User: What chemical problem does this site on a bacterial DUF3293 domain-containing protein pose for an antibody Fv?
Target: MTTSKQTCGAIISAYNPYSQQLSNEENLAAHELLRNSLLDYSYPMIESLNNDPANRWPTEKSFFVLGLNLNIVKLLGQQFDQNAIVWIGNDAIPRLILLR
Starting heavy and light chains: VH: QVQLVQSGAEVKKPGSSVKVSCKASGGSFSEAVISWVRQAPGQGLEWMGGIAPIPGTANYAQKFQGRVTITADESTSTAYMELSSLRSEDTAVYYCARSKLLKRRSPSEPYRLEVIWGQGTTVTVSS VL: QSALTQPASVSASPGQSITISCTGTSSDVGILKIVSWYQQHPGKAPKLLIFDGKPADSGVSHRFSGSKSGNTASLTISGLQAEDEADYYCSSLGSNGELVFGTGTKVTVL

In silico complex, binder last:
């Protein structure tokens, strides 16, 4: 019996590119385009929410994705004009990866 | 500048398999998805499946699950589609296509998709 | 899985406008789904014409435009010309990751 190995994960959003607040409609359209990109890679994904605990920034929709490599995650974040993505490596520690 | 060049036409008997190649020249497969789409004579376009060559994960249309295998070789910039247990209704032109979401210059620009098609490979299945 | 429904054929005279419909469900053609349109001349590979309602690149004539309403996407060709005679397909990515094409529309220029 083969045991599975622990996989890496990422949190990626398409909301509010370069921290410029867009309309809800514009953000949802970008979110759907990101979904399509992730579906093309056939990786498991879960809808998630990014909340600002200080309530200074509106909640953003995001995806939690398993099994992507870091370079693909960075590419996706750059394609959607994001300042950063969250990477969760084999040590299970979330790290903010700056794209700018 | 990128061109996709597919392998030549094939004539096959029912029950056999066919493997079609799709080679990218003037660019690479990285950061793109390779799709396989077929078109029977006088019929519409039918998606068979696709692969992101990095990390090499393939996705298949339910109709073809179990009969189709899609692979990619990054070192030669070549993708492959193999269809087994051929039937006469598999007679079609088989296309590969490379899709890439382009990086925008600024968030004010619309998103754009680049799609490049191979020339097609005719597969004829007859007894 | 299921093909998106298009009319089998549409014809018009040069200079007229035509609209090609593409009908599916909310999961394939809804207000938030991305719809693409492809043009295919006889014996040639398809060419991406419209992505998310806009021309795919600067080489695509602005006579082509895309829109959506409800579960129906539409391709409009204004100022119809002889070279527009071709087959046209819509497409969308389903929630299961499968790319779905429409049934295709043959445009004839009279």
């Amino acid at each position: 019996m083969t045991t599975s190995k622990q996989t890496c994960g990422a949190i990626i959003s398409a909301y509010n590119p370069y921290s410029q607040q867009l309309s809800n409609e514009e953000n949802l359209a970008a979110h759907e385009l990101l979904r399509n990109s992730l579906l093309d890679y056939s990786y498991p994904m879960i809808e998630s929410l990014n909340n600002d605990p200080a309530n200074r920034w509106p909640t953003e929709k995001s995806f939690f994705v398993l099994g992507l490599n870091l370079n693909i995650v960075k590419l996706l974040g750059q394609q959607f004009d994001q300042n950063a993505i969250v990477w969760i490596g084999n040590d299970a520690i979330p790290r903010l990866i700056l794209l700018r | 500048q990128v061109q996709l060049v597919q392998s030549g036409a094939e004539v096959k008997k029912p029950g056999s398999s066919v493997k079609v190649s799709c080679k990218a020249s003037g660019g690479s497969f990285s950061e793109a998805v390779i799709s396989w789409v077929r078109q029977a004579p006088g019929q519409g376009l039918e998606w068979m499946g696709g692969i992101a060559p990095i990390p090499g994960t393939a996705n298949y249309a339910q109709k073809f699950q179990g009969r189709v295998t899609i692979t990619a070789d990054e070192s030669t910039s070549t993708a492959y589609m193999e269809l087994s247990s051929l039937r006469s209704e598999d007679t079609a032109v088989y296309y590969c296509a490379r899709s890439k979401l382009l990086k925008r210059r600024s968030p004010s620009e619309p998103y754009r998709l680049e799609v490049i098609w191979g020339q097609g490979t005719t597969v004829t299945v007859s007894s | 899985q299921s093909a998106l429904t298009q009319p089998a054929s549409v014809s018009a005279s040069p200079g007229q406008s035509i609209t090609i419909s593409c009908t599916g469900t909310s999961s394939d053609v809804g207000i938030l789904k991305i719809v693409s349109w492809y043009q295919q001349h006889p014996g040639k590979a398809p060419k991406l014409l419209i992505f998310d309602g806009k021309p795919a690149d600067s080489g695509v004539s602005h006579r082509f435009s895309g829109s959506k309403s409800g579960n129906t996407a539409s391709l409009t060709i204004s100022g119809l010309q002889a070279e527009d005679e071709a087959d046209y397909y819509c497409s969308s990515l389903g929630s299961n990751g499968e790319l779905v094409f429409g049934t295709g529309t043959k445009v004839t220029v009279l």

Expert: The site is largely helical, with leucines and aromatic rings interspersed among acidic and amide side chains. A binder has to cover the greasy parts without leaving buried polar groups unpartnered. Nothing here is measured: every structure and effect on binding is a model's prediction. Numbering is sequential along each chain.

User: The first step is heavy Y111->H. Is the variant predicted to hold the target more tightly?

Expert: Seemingly not; its grip loosens greatly. In CDR-H3, tyrosine rests against target L33 and F80, whereas the histidine variant cannot be placed reliably. A smaller, more polar ring may suit that hydrophobic patch poorly.

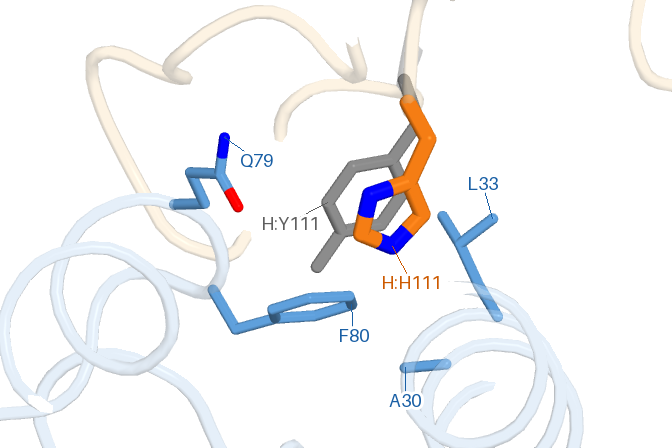
Heavy Y111->H, laid onto the earlier pose near target L33 and F80, with the old side chain gray, the new orange and target residues blue. Dashes in these pictures mark polar contacts in a single prediction; the text counts only contacts that most of the models share.

User: What is the predicted consequence of heavy V33->L?

Expert: Decline. This CDR-H1 valine sits against target D40, and with leucine the binding arrangement becomes uncertain. There may be too little room for a longer side chain.

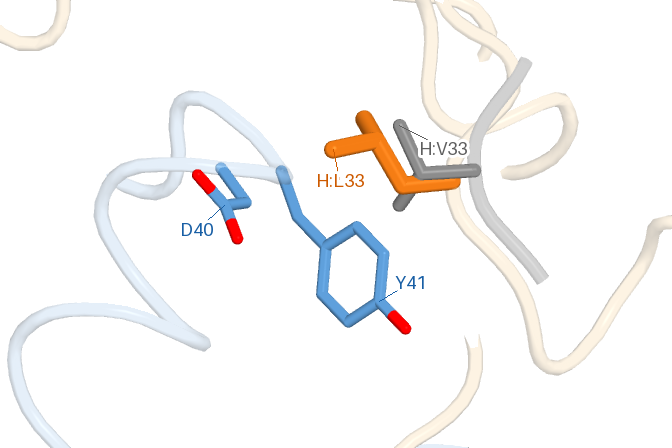
Heavy V33->L beside target D40 and Y41.

User: True or false: light L93->I and the best design so far should bind about equally.

Expert: False; the variant is predicted to bind far worse. The CDR-L3 leucine lies along target N36 and L39, but isoleucine yields no dependable complex. Both are hydrophobic and equal in size, so branching nearer the backbone may be the trouble.

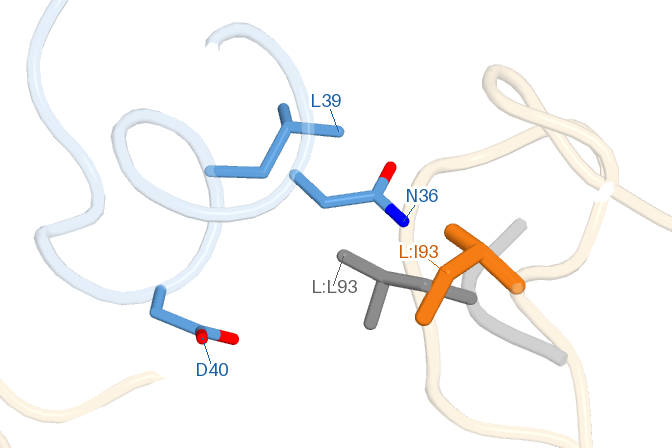
Light L93->I, overlaid on the earlier pose near target N36, L39 and D40.

User: Does light L32->P outperform the best design so far?

Expert: Yes, it is predicted to bind better, and the swap is kept. Proline preserves this CDR-L1 position's contact with target L28. Elsewhere, heavy L102 gains a backbone hydrogen bond to target Q79, while heavy L101 leaves target L33. Proline may stiffen its loop and shift how the Fv sits.

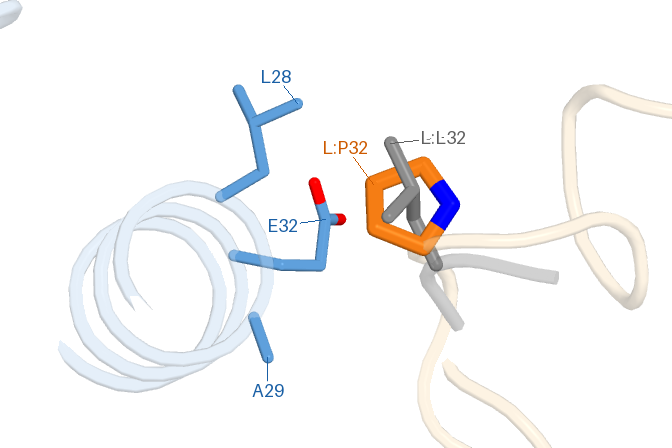
Light L32->P beside target L28, A29 and E32.

User: Is heavy Y111->F likely to strengthen binding?

Expert: No, it is predicted to weaken it greatly. Tyrosine's fit against target L33 and F80 gives way to an uncertain placement. With histidine also faring badly, the whole tyrosine seems needed, hydroxyl included, though the contacts do not show why.

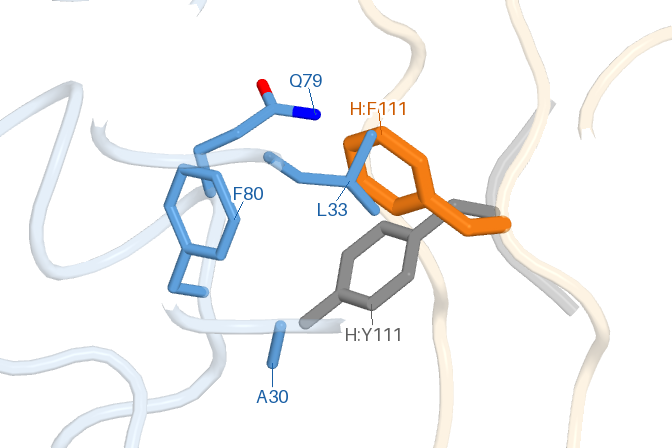
Heavy Y111->F, superimposed on the earlier pose near target L33 and F80.

User: Does heavy V33->T give a tighter hold in the model?

Expert: Seemingly not; the grip stays similar, so valine remains. Threonine still touches target D40 and adds a hydrogen bond to it. Heavy T57 also gains a hydrogen bond to target Y41's backbone and contact with target Y43. The new bonds may only repay the cost of shedding water. Given leucine's result, compact shape seems more important here than polarity.

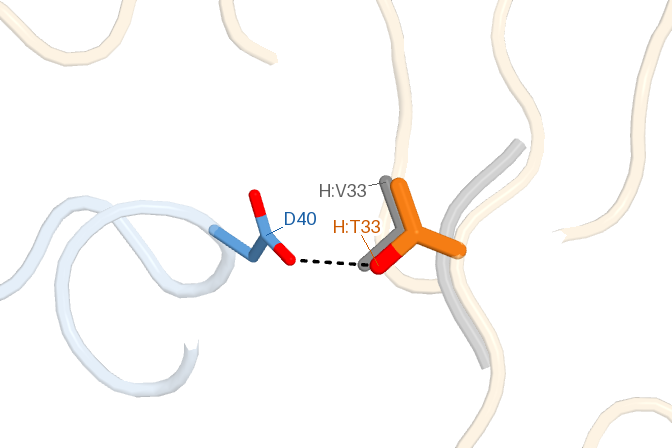
Heavy V33->T beside target D40.

User: Give me a verdict on the expected effect of heavy S106->P.

Expert: Decline. The CDR-H3 serine only grazes target D81, and proline makes no lasting contact. Neighbouring heavy P107 also loses target P17, suggesting that consecutive prolines bend the loop unfavorably.

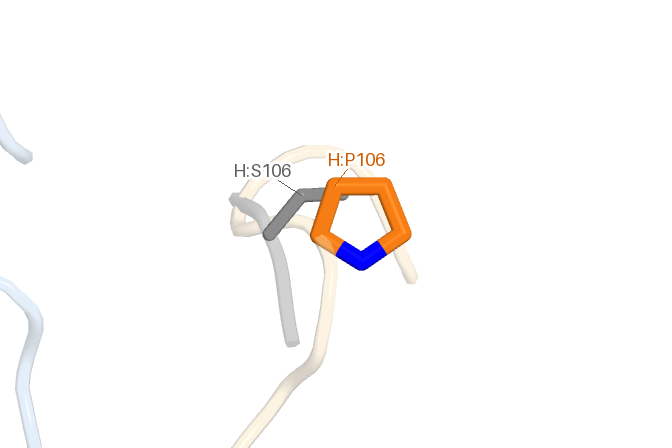
Heavy S106->P, with no target residue close enough to draw.

User: Suppose I claim light L93->D leaves predicted binding about equal. True or false?

Expert: False; the variant is computed to bind far worse. Leucine's contacts with target N36 and L39 give way to an unresolved arrangement. Aspartate offers little hydrophobic surface and probably brings negative charge too near target D40.

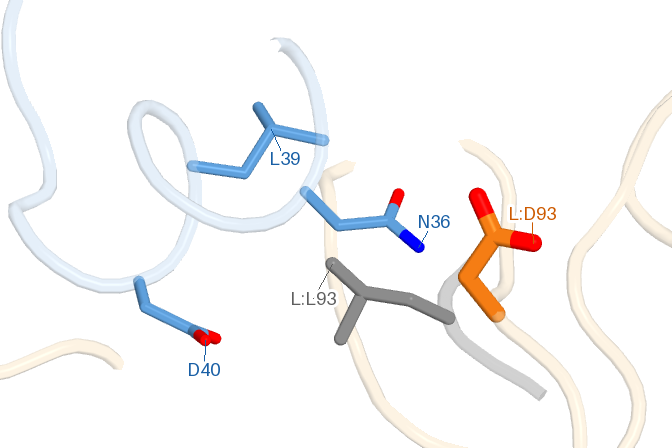
Light L93->D, placed on the earlier pose near target N36, L39 and D40.

User: Would light I34->V beat the best design so far?

Expert: No, they are predicted to perform alike, and isoleucine stays. In CDR-L1, it touches target E32 and L33, while the shorter valine reaches only the leucine. The contact with the glutamate apparently adds little.

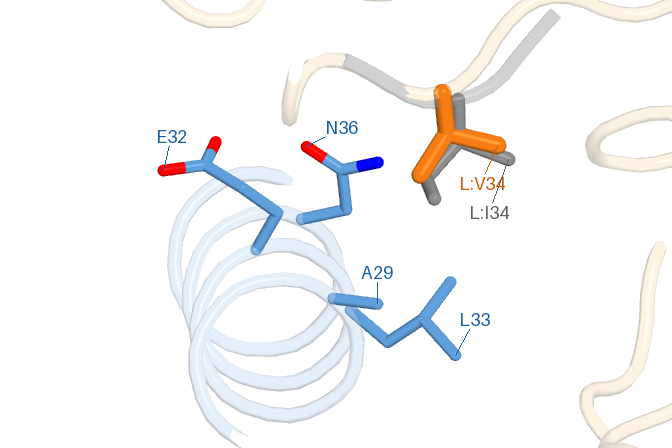
Light I34->V beside target E32, L33 and N36.

User: Should I expect stronger binding from light S95->A?

Expert: No, the prediction is neutral, so serine stays. It just brushes target L39 from CDR-L3, and alanine has no persistent contact. The hydroxyl seems dispensable.

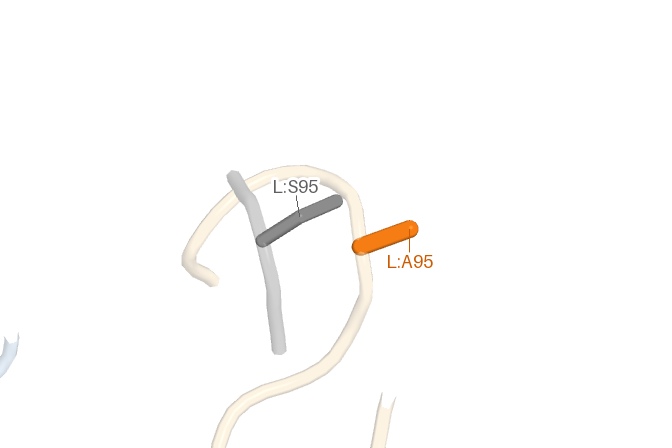
Light S95->A, with no target residue near enough to show.

User: Does light S95->P tighten the modelled grip?

Expert: Seemingly not; it stays similar, and the swap is dropped. Proline skims target L39 just as serine does. This peripheral position appears to tolerate a constrained backbone without profiting from it.

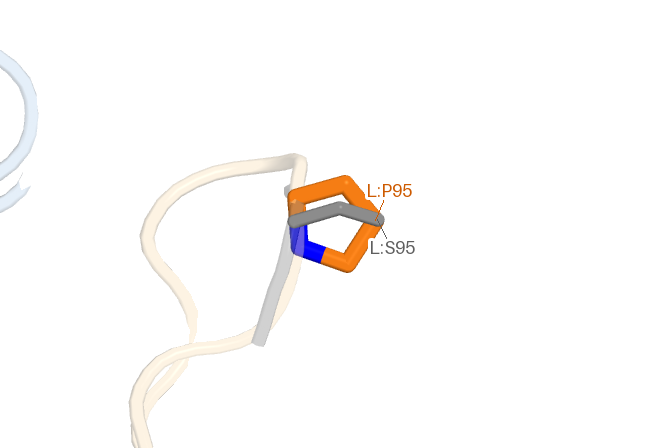
Light S95->P, with no target residue within drawing range.

User: What verdict describes the predicted effect of heavy L101->H?

Expert: Decline. The CDR-H3 leucine nestles against target Q79 and F80, and its backbone hydrogen-bonds to that glutamine. Histidine instead touches target S37 and hydrogen-bonds to it and to target D40, while heavy L102 loses its backbone bond to target Q79. The new polar links apparently cannot replace the hydrophobic contact and backbone anchoring.

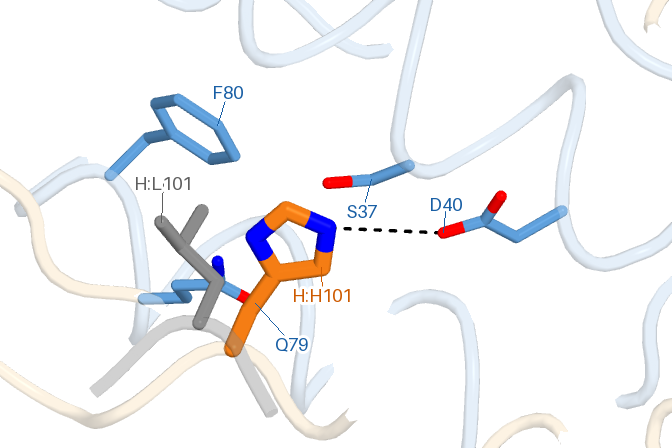
Heavy L101->H among target S37, D40, Q79 and F80.

User: Heavy P55->V should bind about as well as the best design so far: true or false?

Expert: False; it is predicted to bind better and is carried forward. Both residues lie against target Y41 and Y43 from CDR-H2, so the contacts do not explain the gain. Valine may fit the rings more snugly or let the loop relax.

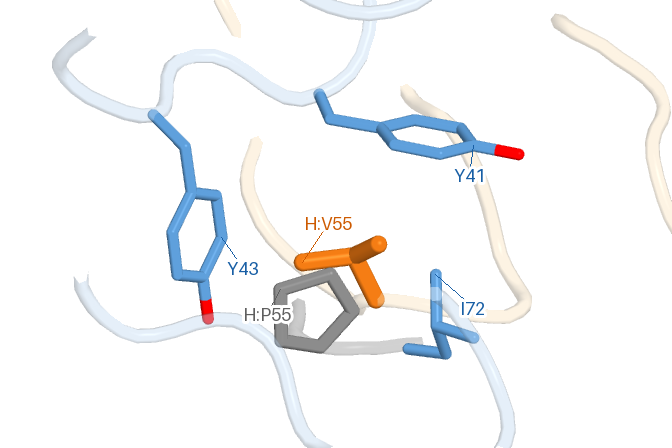
Heavy P55->V beside target Y41, Y43 and I72.

User: Does light L93->R outperform the best design so far?

Expert: Yes, in the prediction, and it is kept. Arginine retains leucine's contacts with target N36 and L39 and adds a salt bridge to target D40. Heavy T57 now touches target S42, while heavy N59 hydrogen-bonds to that serine and to target L39's backbone. Arginine's unbranched stem plausibly stands in for leucine where isoleucine cannot, and its charge complements the acid that would repel aspartate.

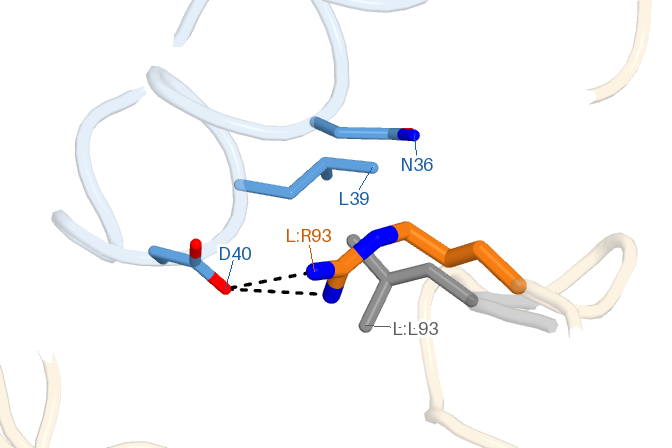
Light L93->R beside target N36, L39 and D40.

User: With those swaps in place, is light I34->V likely to strengthen binding?

Expert: No, it is again predicted to be neutral, and isoleucine remains. As before, valine keeps contact with target L33 and gives up target E32, apparently at little cost.

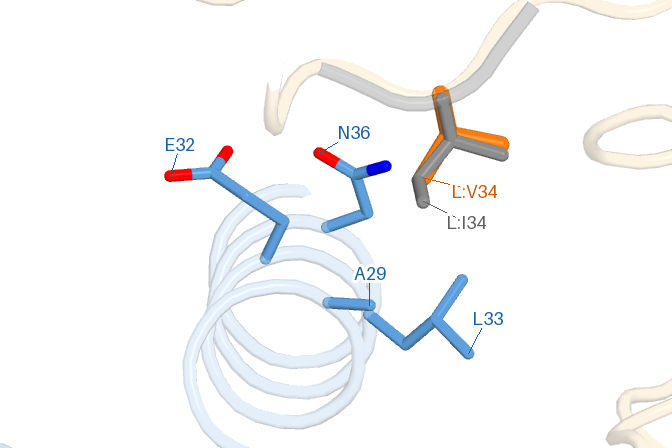
Light I34->V in the updated design, beside target E32, L33 and N36.

User: Which design is best overall?

Expert: The one combining light L32->P/heavy P55->V/light L93->R. It is predicted to bind far better than the start, with a confidently modelled interface.
Final sequences: VH: QVQLVQSGAEVKKPGSSVKVSCKASGGSFSEAVISWVRQAPGQGLEWMGGIAPIVGTANYAQKFQGRVTITADESTSTAYMELSSLRSEDTAVYYCARSKLLKRRSPSEPYRLEVIWGQGTTVTVSS VL: QSALTQPASVSASPGQSITISCTGTSSDVGIPKIVSWYQQHPGKAPKLLIFDGKPADSGVSHRFSGSKSGNTASLTISGLQAEDEADYYCSSRGSNGELVFGTGTKVTVL

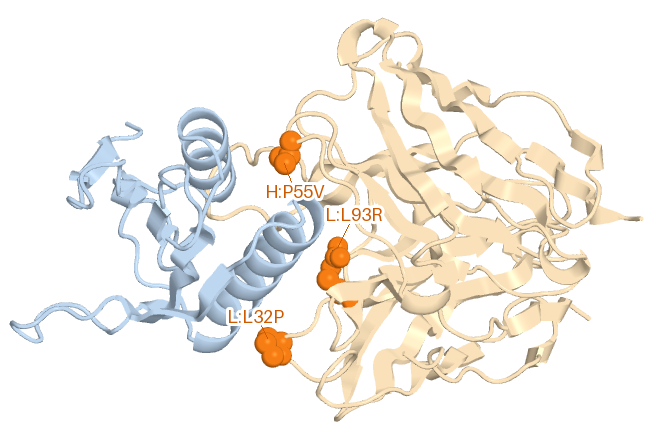
The final complex, with the target pale blue, the binder pale orange and side chains differing from the start as orange spheres.

User: What does this target want from a binder?

Expert: The predictions favor hydrophobic cover bordered by matched charges. Target L33 and F80 want tyrosine at heavy 111, with leucine at heavy 101 also covering the phenylalanine and the backbones of heavy L101 and L102 bonding to target Q79. Target D40 suits a compact valine or threonine at heavy 33 and a long, positive arginine at light 93. Valine is favored at heavy 55 against target Y41 and Y43, and proline at light 32 against target L28.

Heavy K103 and R104 pair with target D81, and light K33 with target E32, though no swap tests those salt bridges. Light 34 and 95 tolerate the modest changes tried.

The predictions argue against histidine or phenylalanine at heavy 111, leucine at heavy 33, histidine at heavy 101, proline at heavy 106, and isoleucine or aspartate at light 93. Neither a similar side chain nor an added hydrogen bond guarantees a better fit.